Interviewer: The target is a MafI family immunity protein from Xanthomonadaceae.

Target sequence: MSRELSFIDKCIRGQELPDGIDGAVQAWHDDASIEMELSEYIGLTEEEYSAWLLDSSVILSVITARTNGQTFDEYIKGAMALPLAARGQGLSENSPVVKWLRRTGRIK

Starting binder: MSKKKRIEKLKKDLEKLIKVKIQLSGGSEEKAEELREELKELIKEQFESGLSFWEIIQNIKQILQEYFDE

Predicted complex (target, then binder):
Amino acid sequence: MSRELSFIDKCIRGQELPDGIDGAVQAWHDDASIEMELSEYIGLTEEEYSAWLLDSSVILSVITARTNGQTFDEYIKGAMALPLAARGQGLSENSPVVKWLRRTGRIK
Amino acid sequence: MSKKKRIEKLKKDLEKLIKVKIQLSGGSEEKAEELREELKELIKEQFESGLSFWEIIQNIKQILQEYFDE
């Protein structure tokens, strides 16, 4: 029927804080009546979900990208083009997500 | 959704993590095949023991890290 806002949509609207993500995951885990997959419940695309499994701290980057009207890949690509000191959210060349995106050709 | 379906979704997440690790480390599908059945059994055991989603995922990631980063 009508869809509830995902966790990410709530964060963008100011109805949730990003630090509540573990509680949202626990709520999903504990409620067998929730039919949707975890990715849909949180509000992640499959690509974002794979990155999030690899490094859960990327949730902040996902929220920022959507707030800016960007895809996750566009946001990371733009952020990695900046000097390290100008990057937000702890992105570095050593991040497994950054390495993965480069290895799969999604960013340079 | 049933507990069996939740376990199967975790196994699907395992497959995503294995694919990523092969892409990152240059590891082989043959090496991943040796681990796959052990990790699927571990997922079932940990879920039935009451471990949380993240506890299970982190345990899997640690095992994958050890096997693929040699």
């Amino acid at each position: 029927m009508s869809r509830e806002l995902s966790f990410i949509d709530k964060c963008i609207r100011g109805q949730e804080l990003p630090d509540g993500i573990d509680g949202a995951v626990q709520a999903w885990h504990d409620d067998a009546s929730i039919e949707m997959e975890l990715s849909e419940y949180i509000g992640l695309t499959e690509e974002e979900y794979s990155a999030w499994l690899l490094d859960s701290s990327v949730i902040l980057s996902v929220i920022t990208a959507r707030t800016n009207g960007q895809t996750f890949d566009e946001y990371i690509k733009g952020a990695m083009a900046l000097p390290l000191a100008a990057r937000g959210q702890g992105l570095s060349e050593n991040s497994p997500v950054v390495k993965w995106l480069r290895r799969t050709g999604r960013i340079k | 959704m049933s507990k069996k379906k939740r376990i199967e979704k975790l196994k699907k997440d395992l497959e995503k993590l294995i694919k990523v690790k092969i892409q990152l480390s240059g590891g082989s599908e043959e090496k991943a095949e040796e681990l796959r059945e052990e990790l699927k059994e571990l997922i079932k055991e940990q879920f039935e023991s009451g471990l949380s989603f993240w506890e299970i995922i982190q345990n899997i990631k640690q095992i994958l890290q050890e096997y693929f980063d040699e």

Designer: Every structure and binding outcome here is a computed prediction, not a measurement.

Interviewer: If I introduce K16M+F47E into the starting binder, does predicted binding go down?

Designer: Yes, it drops. On the binder's first helix, K16 forms a salt bridge with target E46, which uncharged methionine cannot keep. On the second helix, F47 rests against target H29, while glutamate finds no lasting partner. Either loss could matter. The starting design stays the parent, the best so far.

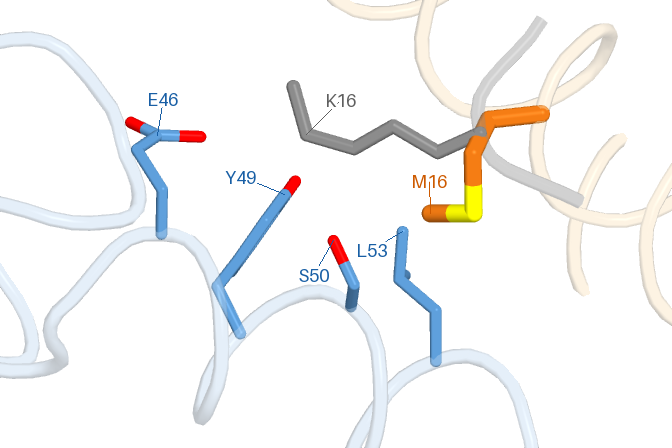
K16M beside target E46, Y49, S50 and L53, with the old side chain gray, the new one orange and target residues blue, as in all close-ups. The close-ups each come from a single predicted structure, whose polar contacts are dashed; only those that persist from model to model count as bonds in the text.

Interviewer: What is the expected effect of L24M+S25W?

Designer: It should diminish binding greatly. Binder L24 lies against target L54, K99 and W100, while S25 only grazes target R103. The mutant cannot be placed reliably, so there are no new contacts to explain the drop.

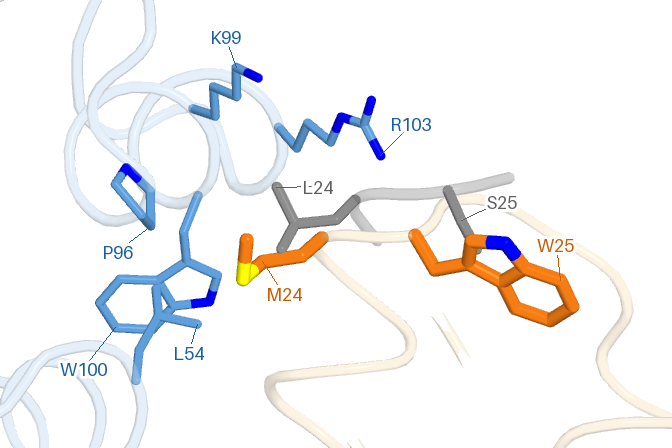
L24M+S25W near target L54, K99, W100 and R103.

Interviewer: Would ordering Q23L+F47Y give me a better binder?

Designer: No, a worse one is predicted. Binder Q23 hydrogen-bonds to target W100 and touches T104. Leucine has no polar tip and loses both, leaving a backbone hydrogen bond to target R103. Tyrosine at 47 keeps the contact with target H29, so I suspect Q23L more.

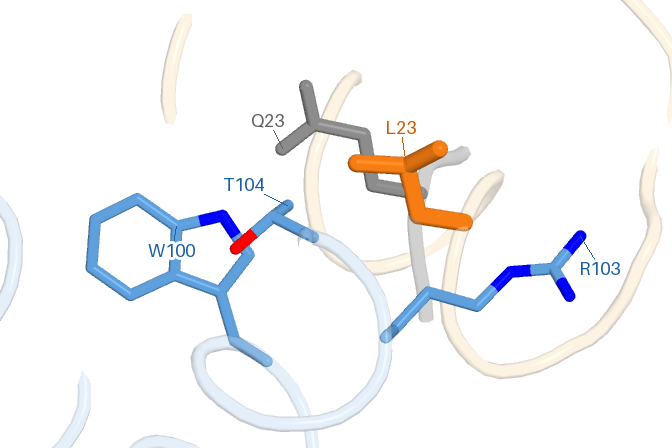
Q23L beside target W100, R103 and T104.

Interviewer: Where does R6K+F53V land relative to the parent?

Designer: Far below it in the prediction, with no dependable placement. Binder R6 hydrogen-bonds to the backbone of target W28, H29, D31 and I34, a network lysine's single amine could hardly reproduce. F53, on the third helix, covers target V25, L38 and L53, and valine is much smaller. Either could be responsible.

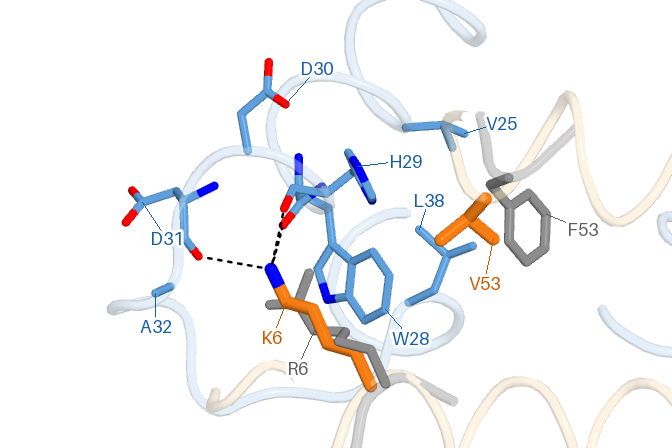
R6K+F53V near target V25, W28, H29, D31 and L38.

Interviewer: Should L17F+Q23Y be considered a gain-of-binding mutant?

Designer: No, it is predicted to lose a great deal. Binder L17 touches target L53, and Q23 bonds to target W100. Bulky rings might crowd these sites, but the model settles on no arrangement that could confirm it.

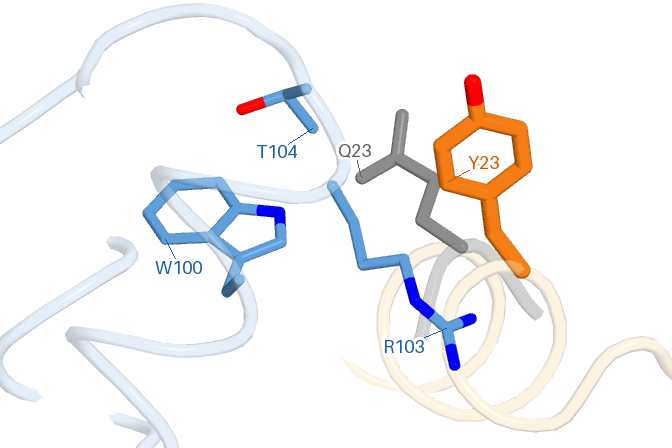
Q23Y laid onto the parent's pose, near target W100, R103 and T104.

Interviewer: True or false: D13Q+F53I would cost some binding.

Designer: True, by the prediction, and the binder shifts. Its residue 13 trades a hydrogen bond with target Y49 for one with H29. Residue 53 leaves the hydrophobic patch of target V25, L38 and L53 for Q26 and H29, and binder R6 loses its hold on target W28. The original side chains apparently help set the binder's position.

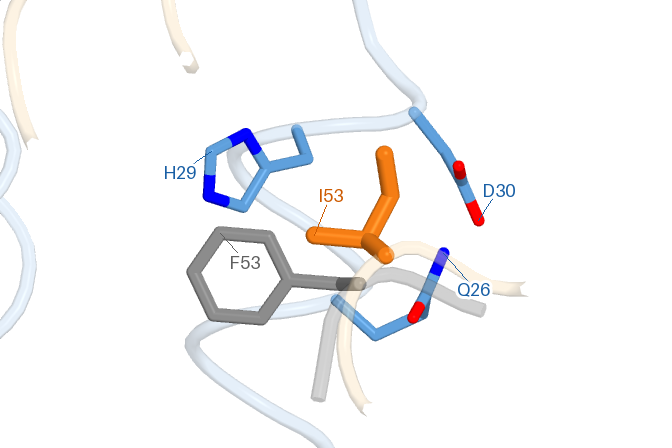
F53I near target Q26, H29 and D30, with the old binder laid onto the new pose.

Interviewer: With F53L+I57E, does binding go down?

Designer: Yes, predicted binding drops steeply, and the placement is uncertain. Leucine removes the binder's ring from the patch around target V25 and L38. Binder I57 only brushes target L53, but glutamate there would put a charge beside a greasy surface. Both are plausible causes.

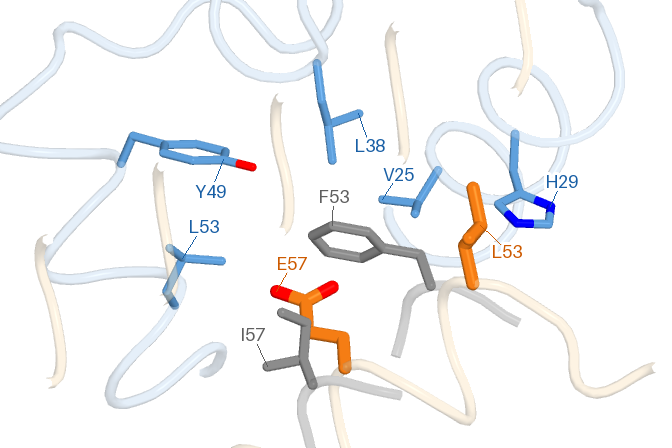
F53L+I57E laid onto the parent's pose, near target V25, H29, L38, Y49 and L53.

Interviewer: Briefly, what should I expect from K16R+S25Y?

Designer: It is expected to enhance binding, and it becomes the parent. Arginine keeps lysine's salt bridge with target E46 and its contacts with Y49 and L53. Tyrosine, like serine, hardly reaches target R103. Arginine's broad charged group may suit the site, but such similar contacts don't explain the gain or say which mutation earns it.

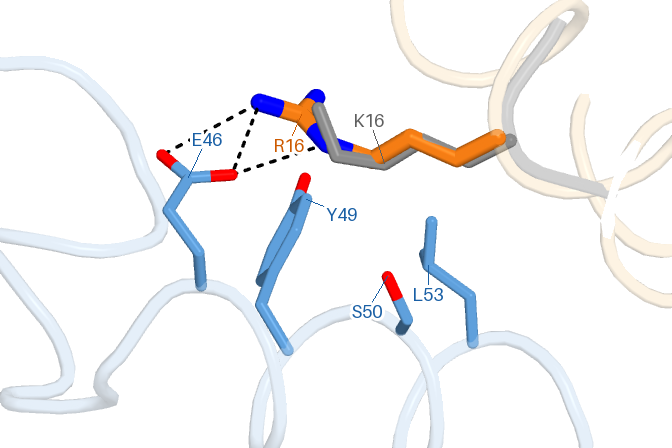
K16R beside target E46, Y49, S50 and L53.

Interviewer: Would M1Q+L17M give me a better binder than I have now?

Designer: No, a computed equivalent, so the parent stays. M1, at the binder's tip, makes backbone hydrogen bonds with target A32, I34 and E35. Glutamine lets go, while binder K5 picks up a salt bridge with target E35. Methionine at 17 touches target L53 as leucine does. The tip's contacts look replaceable.

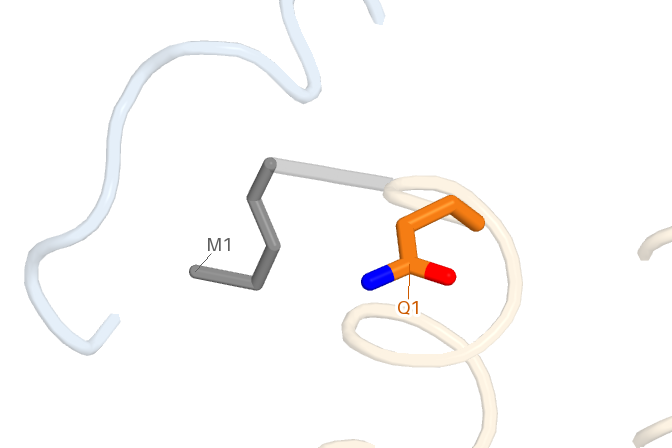
M1Q with the old binder laid onto the new pose and no target residue close enough to draw.

Interviewer: Where does Y25L+K61E land?

Designer: Far below the parent, with no trustworthy predicted complex. Binder Y25 has little target contact, but K61, on the third helix, donates hydrogen bonds to the backbone of target L53 and L54. Glutamate cannot do that and may be repelled by target D55, making it the likelier cause.

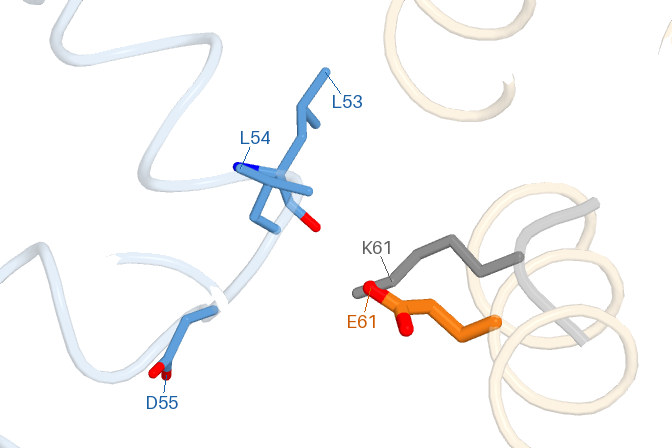
K61E beside target L53, L54 and D55.

Interviewer: Is R6A+Y25Q a gain-of-binding mutant?

Designer: No, the predicted loss is large. Neither new residue keeps a stable contact. Alanine gives up arginine's whole network with the backbone of target W28, H29, D31 and I34, and binder M1 loses its hydrogen bonds too. That points to R6 as an anchor, though Y25Q may contribute.

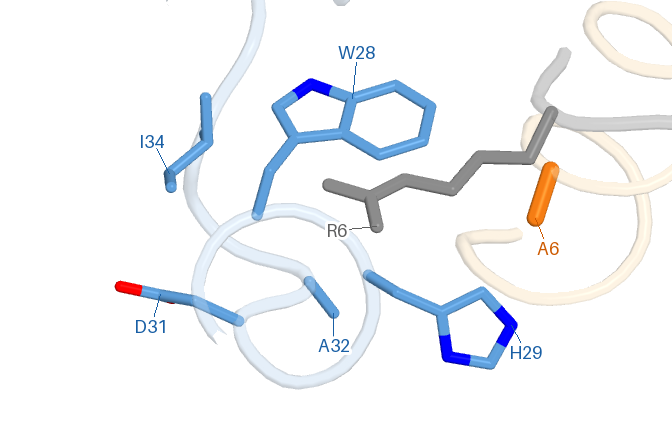
R6A beside target W28, H29, D31, A32 and I34.

Interviewer: True or false: L24R+L51I would cost binding.

Designer: True, a heavy loss is predicted. Binder L24 sits by target K99 and R103, where another positive charge could be repelled. L51, in a binder loop, only skims target H29. With the mutant's position unresolved, repulsion remains a guess.

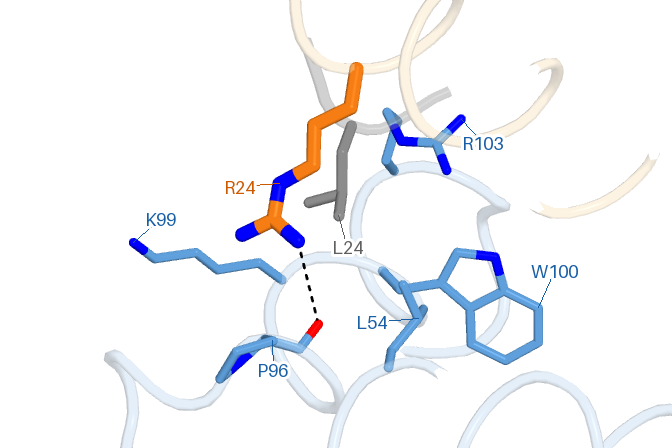
L24R near target L54, K99, W100 and R103.

Interviewer: If I introduce V20T+W54L, does binding go down?

Designer: Yes, it drops in the model. Binder V20 touches target L54 and W100, and the more polar threonine keeps only W100. On the third helix, W54 hydrogen-bonds to target D22 and lies against V25, W52 and S56, whereas leucine just touches D22 and V25. Both sites lose contact, so I can't divide the blame.

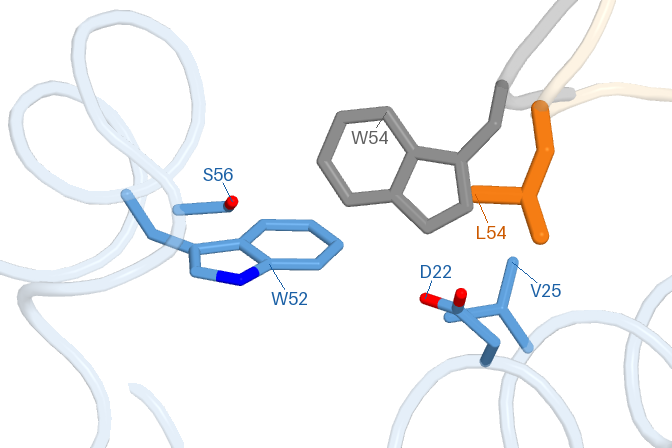
W54L near target D22, V25, W52 and S56.

Interviewer: What is the expected effect of R16K+K61R?

Designer: Sharply diminished binding, with no credible modelled pose. Lysine at binder position 16 already bridges to target E46 in the starting design, so K61R is the stronger suspect. The backbone site at target L53 and L54 may suit lysine's compact amine better than arginine's broad tip.

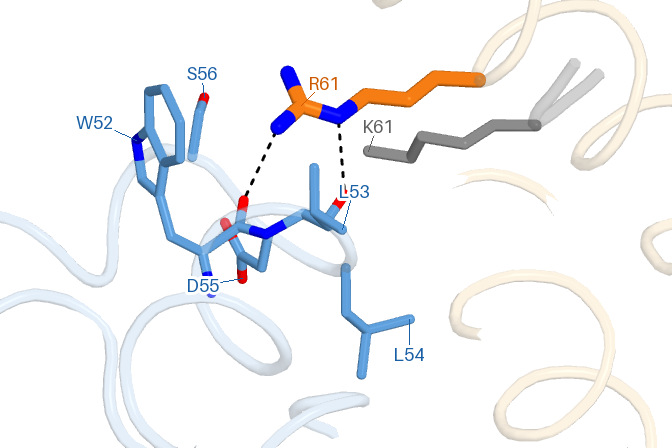
K61R near target W52, L53, L54 and D55.

Interviewer: Would ordering K9Y+L24E get me a better binder?

Designer: No, the prediction is about equal, and the parent stays. Binder residue 9 swaps its salt bridge with target E37 for contact with W28, M36 and E37. Glutamate at 24 loses leucine's contact with target K99 and W100 but keeps the backbone hydrogen bond to R103. The positive surroundings may accommodate it, or gains and losses may cancel.

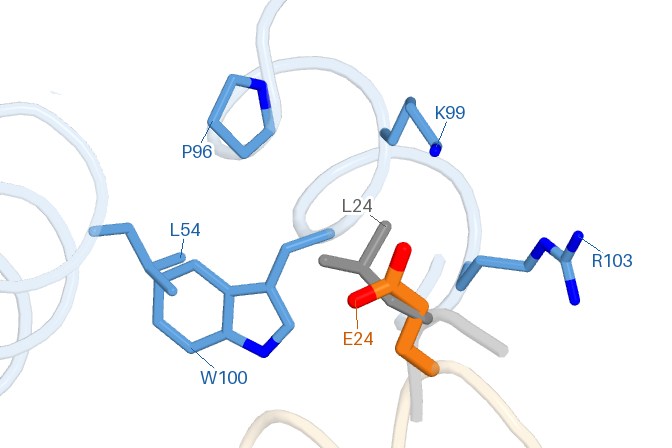
L24E near target L54, K99, W100 and R103.

Interviewer: Where does K9Q+V20M land relative to the parent?

Designer: Above it in the prediction, so it is the new parent. Glutamine at 9 gives up the salt bridge with target E37, but lies against W28 and hydrogen-bonds to Y49 and the L38 backbone. Methionine at 20 keeps target L54 and W100 and, being longer than valine, also reaches S50. Either or both could help.

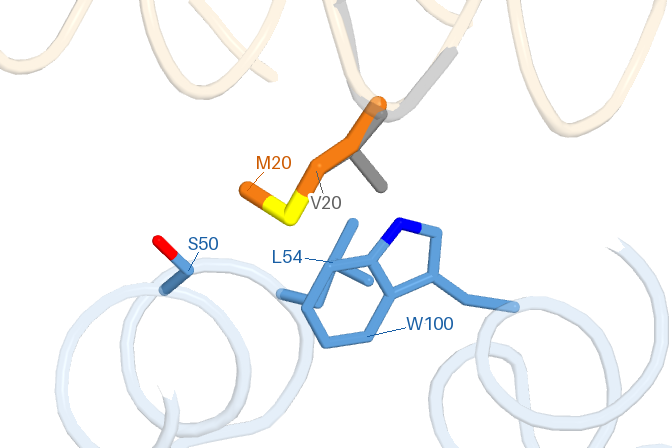
V20M beside target S50, L54 and W100.

Interviewer: Should M1I+L24I count as a gain of binding?

Designer: No, it is predicted to be neutral and isn't kept. Binder residue 1 has no persistent contact before or after. Isoleucine at 24 preserves leucine's contacts with target K99, W100 and R103 and adds L54, to no evident benefit.

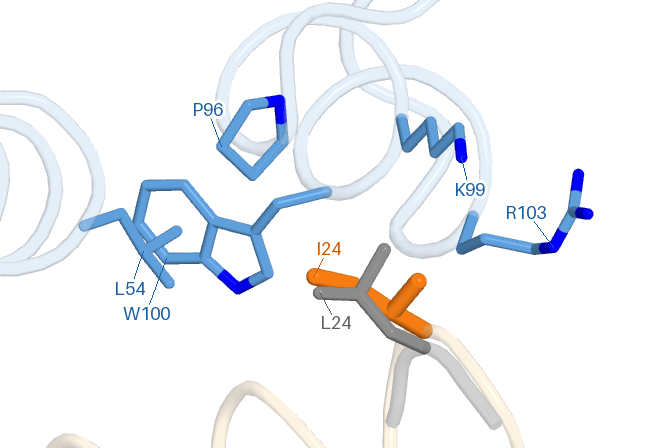
L24I near target L54, K99, W100 and R103.

Interviewer: True or false: M1S+W54L would cost binding.

Designer: False, it gains predicted binding and becomes the parent. Binder residue 1 stays free of the target. Leucine at 54 loses tryptophan's hydrogen bond to target D22 but touches D22, V25 and W52. Alongside V20T it missed W52, so the earlier drop may reflect threonine or the different parent. The contacts don't clearly explain this gain, and M1S could share in it.

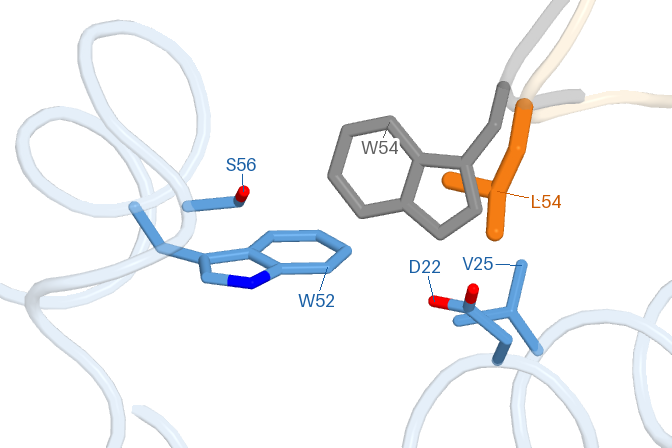
W54L beside target D22, V25, W52 and S56.

Interviewer: And with D13N+K61V, does binding go down?

Designer: Yes, predicted binding falls a long way. Asparagine at 13 keeps the hydrogen bond to target Y49 but loses contact with L53. Valine at 61 cannot make lysine's hydrogen bond to the target L53 backbone and scarcely reaches that residue. Given the other mutants at 61, I suspect K61V more.

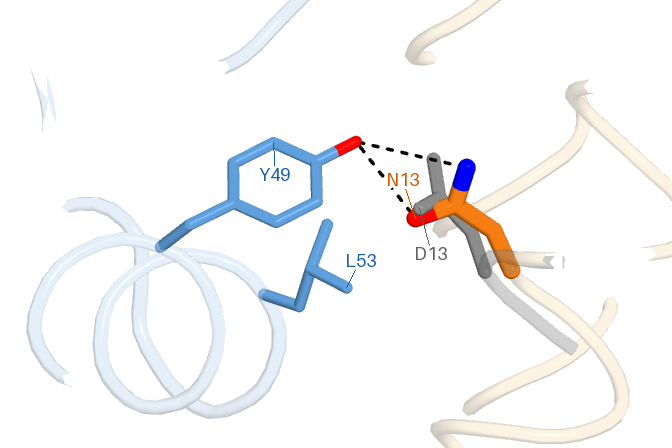
D13N beside target Y49 and L53.

Interviewer: Which design comes out best overall?

Designer: The one carrying M1S+K9Q+K16R+V20M+S25Y+W54L. It is predicted to bind far better than the start, with a confidently modelled interface.

Final binder: SSKKKRIEQLKKDLERLIKMKIQLYGGSEEKAEELREELKELIKEQFESGLSFLEIIQNIKQILQEYFDE

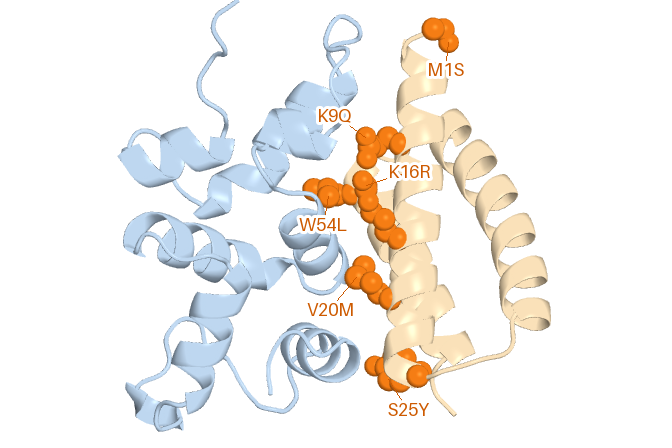
The final complex, with the target pale blue, the binder pale orange and side chains that differ from the start as orange spheres.

Interviewer: What does this target want from a binder?

Designer: The predictions favor hydrogen-bond donors aimed at its backbone: binder R6 at target W28, D31 and I34, and binder K61 at target L53. They also favor a ring at binder 53, over target V25 and L38. Every mutant altering one of these fares worse, even with similar side chains, though each carries a second mutation.

Along the first helix, they favor glutamine at 9 against target W28 and L38, aspartate at 13 for Y49, arginine at 16 for E46, and glutamine at 23 for W100. Nonpolar side chains fit between them: leucine or methionine at 17 against target L53, and methionine at 20 against target L54 and W100. On the third helix, leucine suffices at 54, by target V25 and W52.

Binder position 1 is permissive, and 24 accepts isoleucine or glutamate. The predictions argue against arginine at 24, glutamate at 57 or 61, losing the positive charge at 16, and shrinking R6 or F53.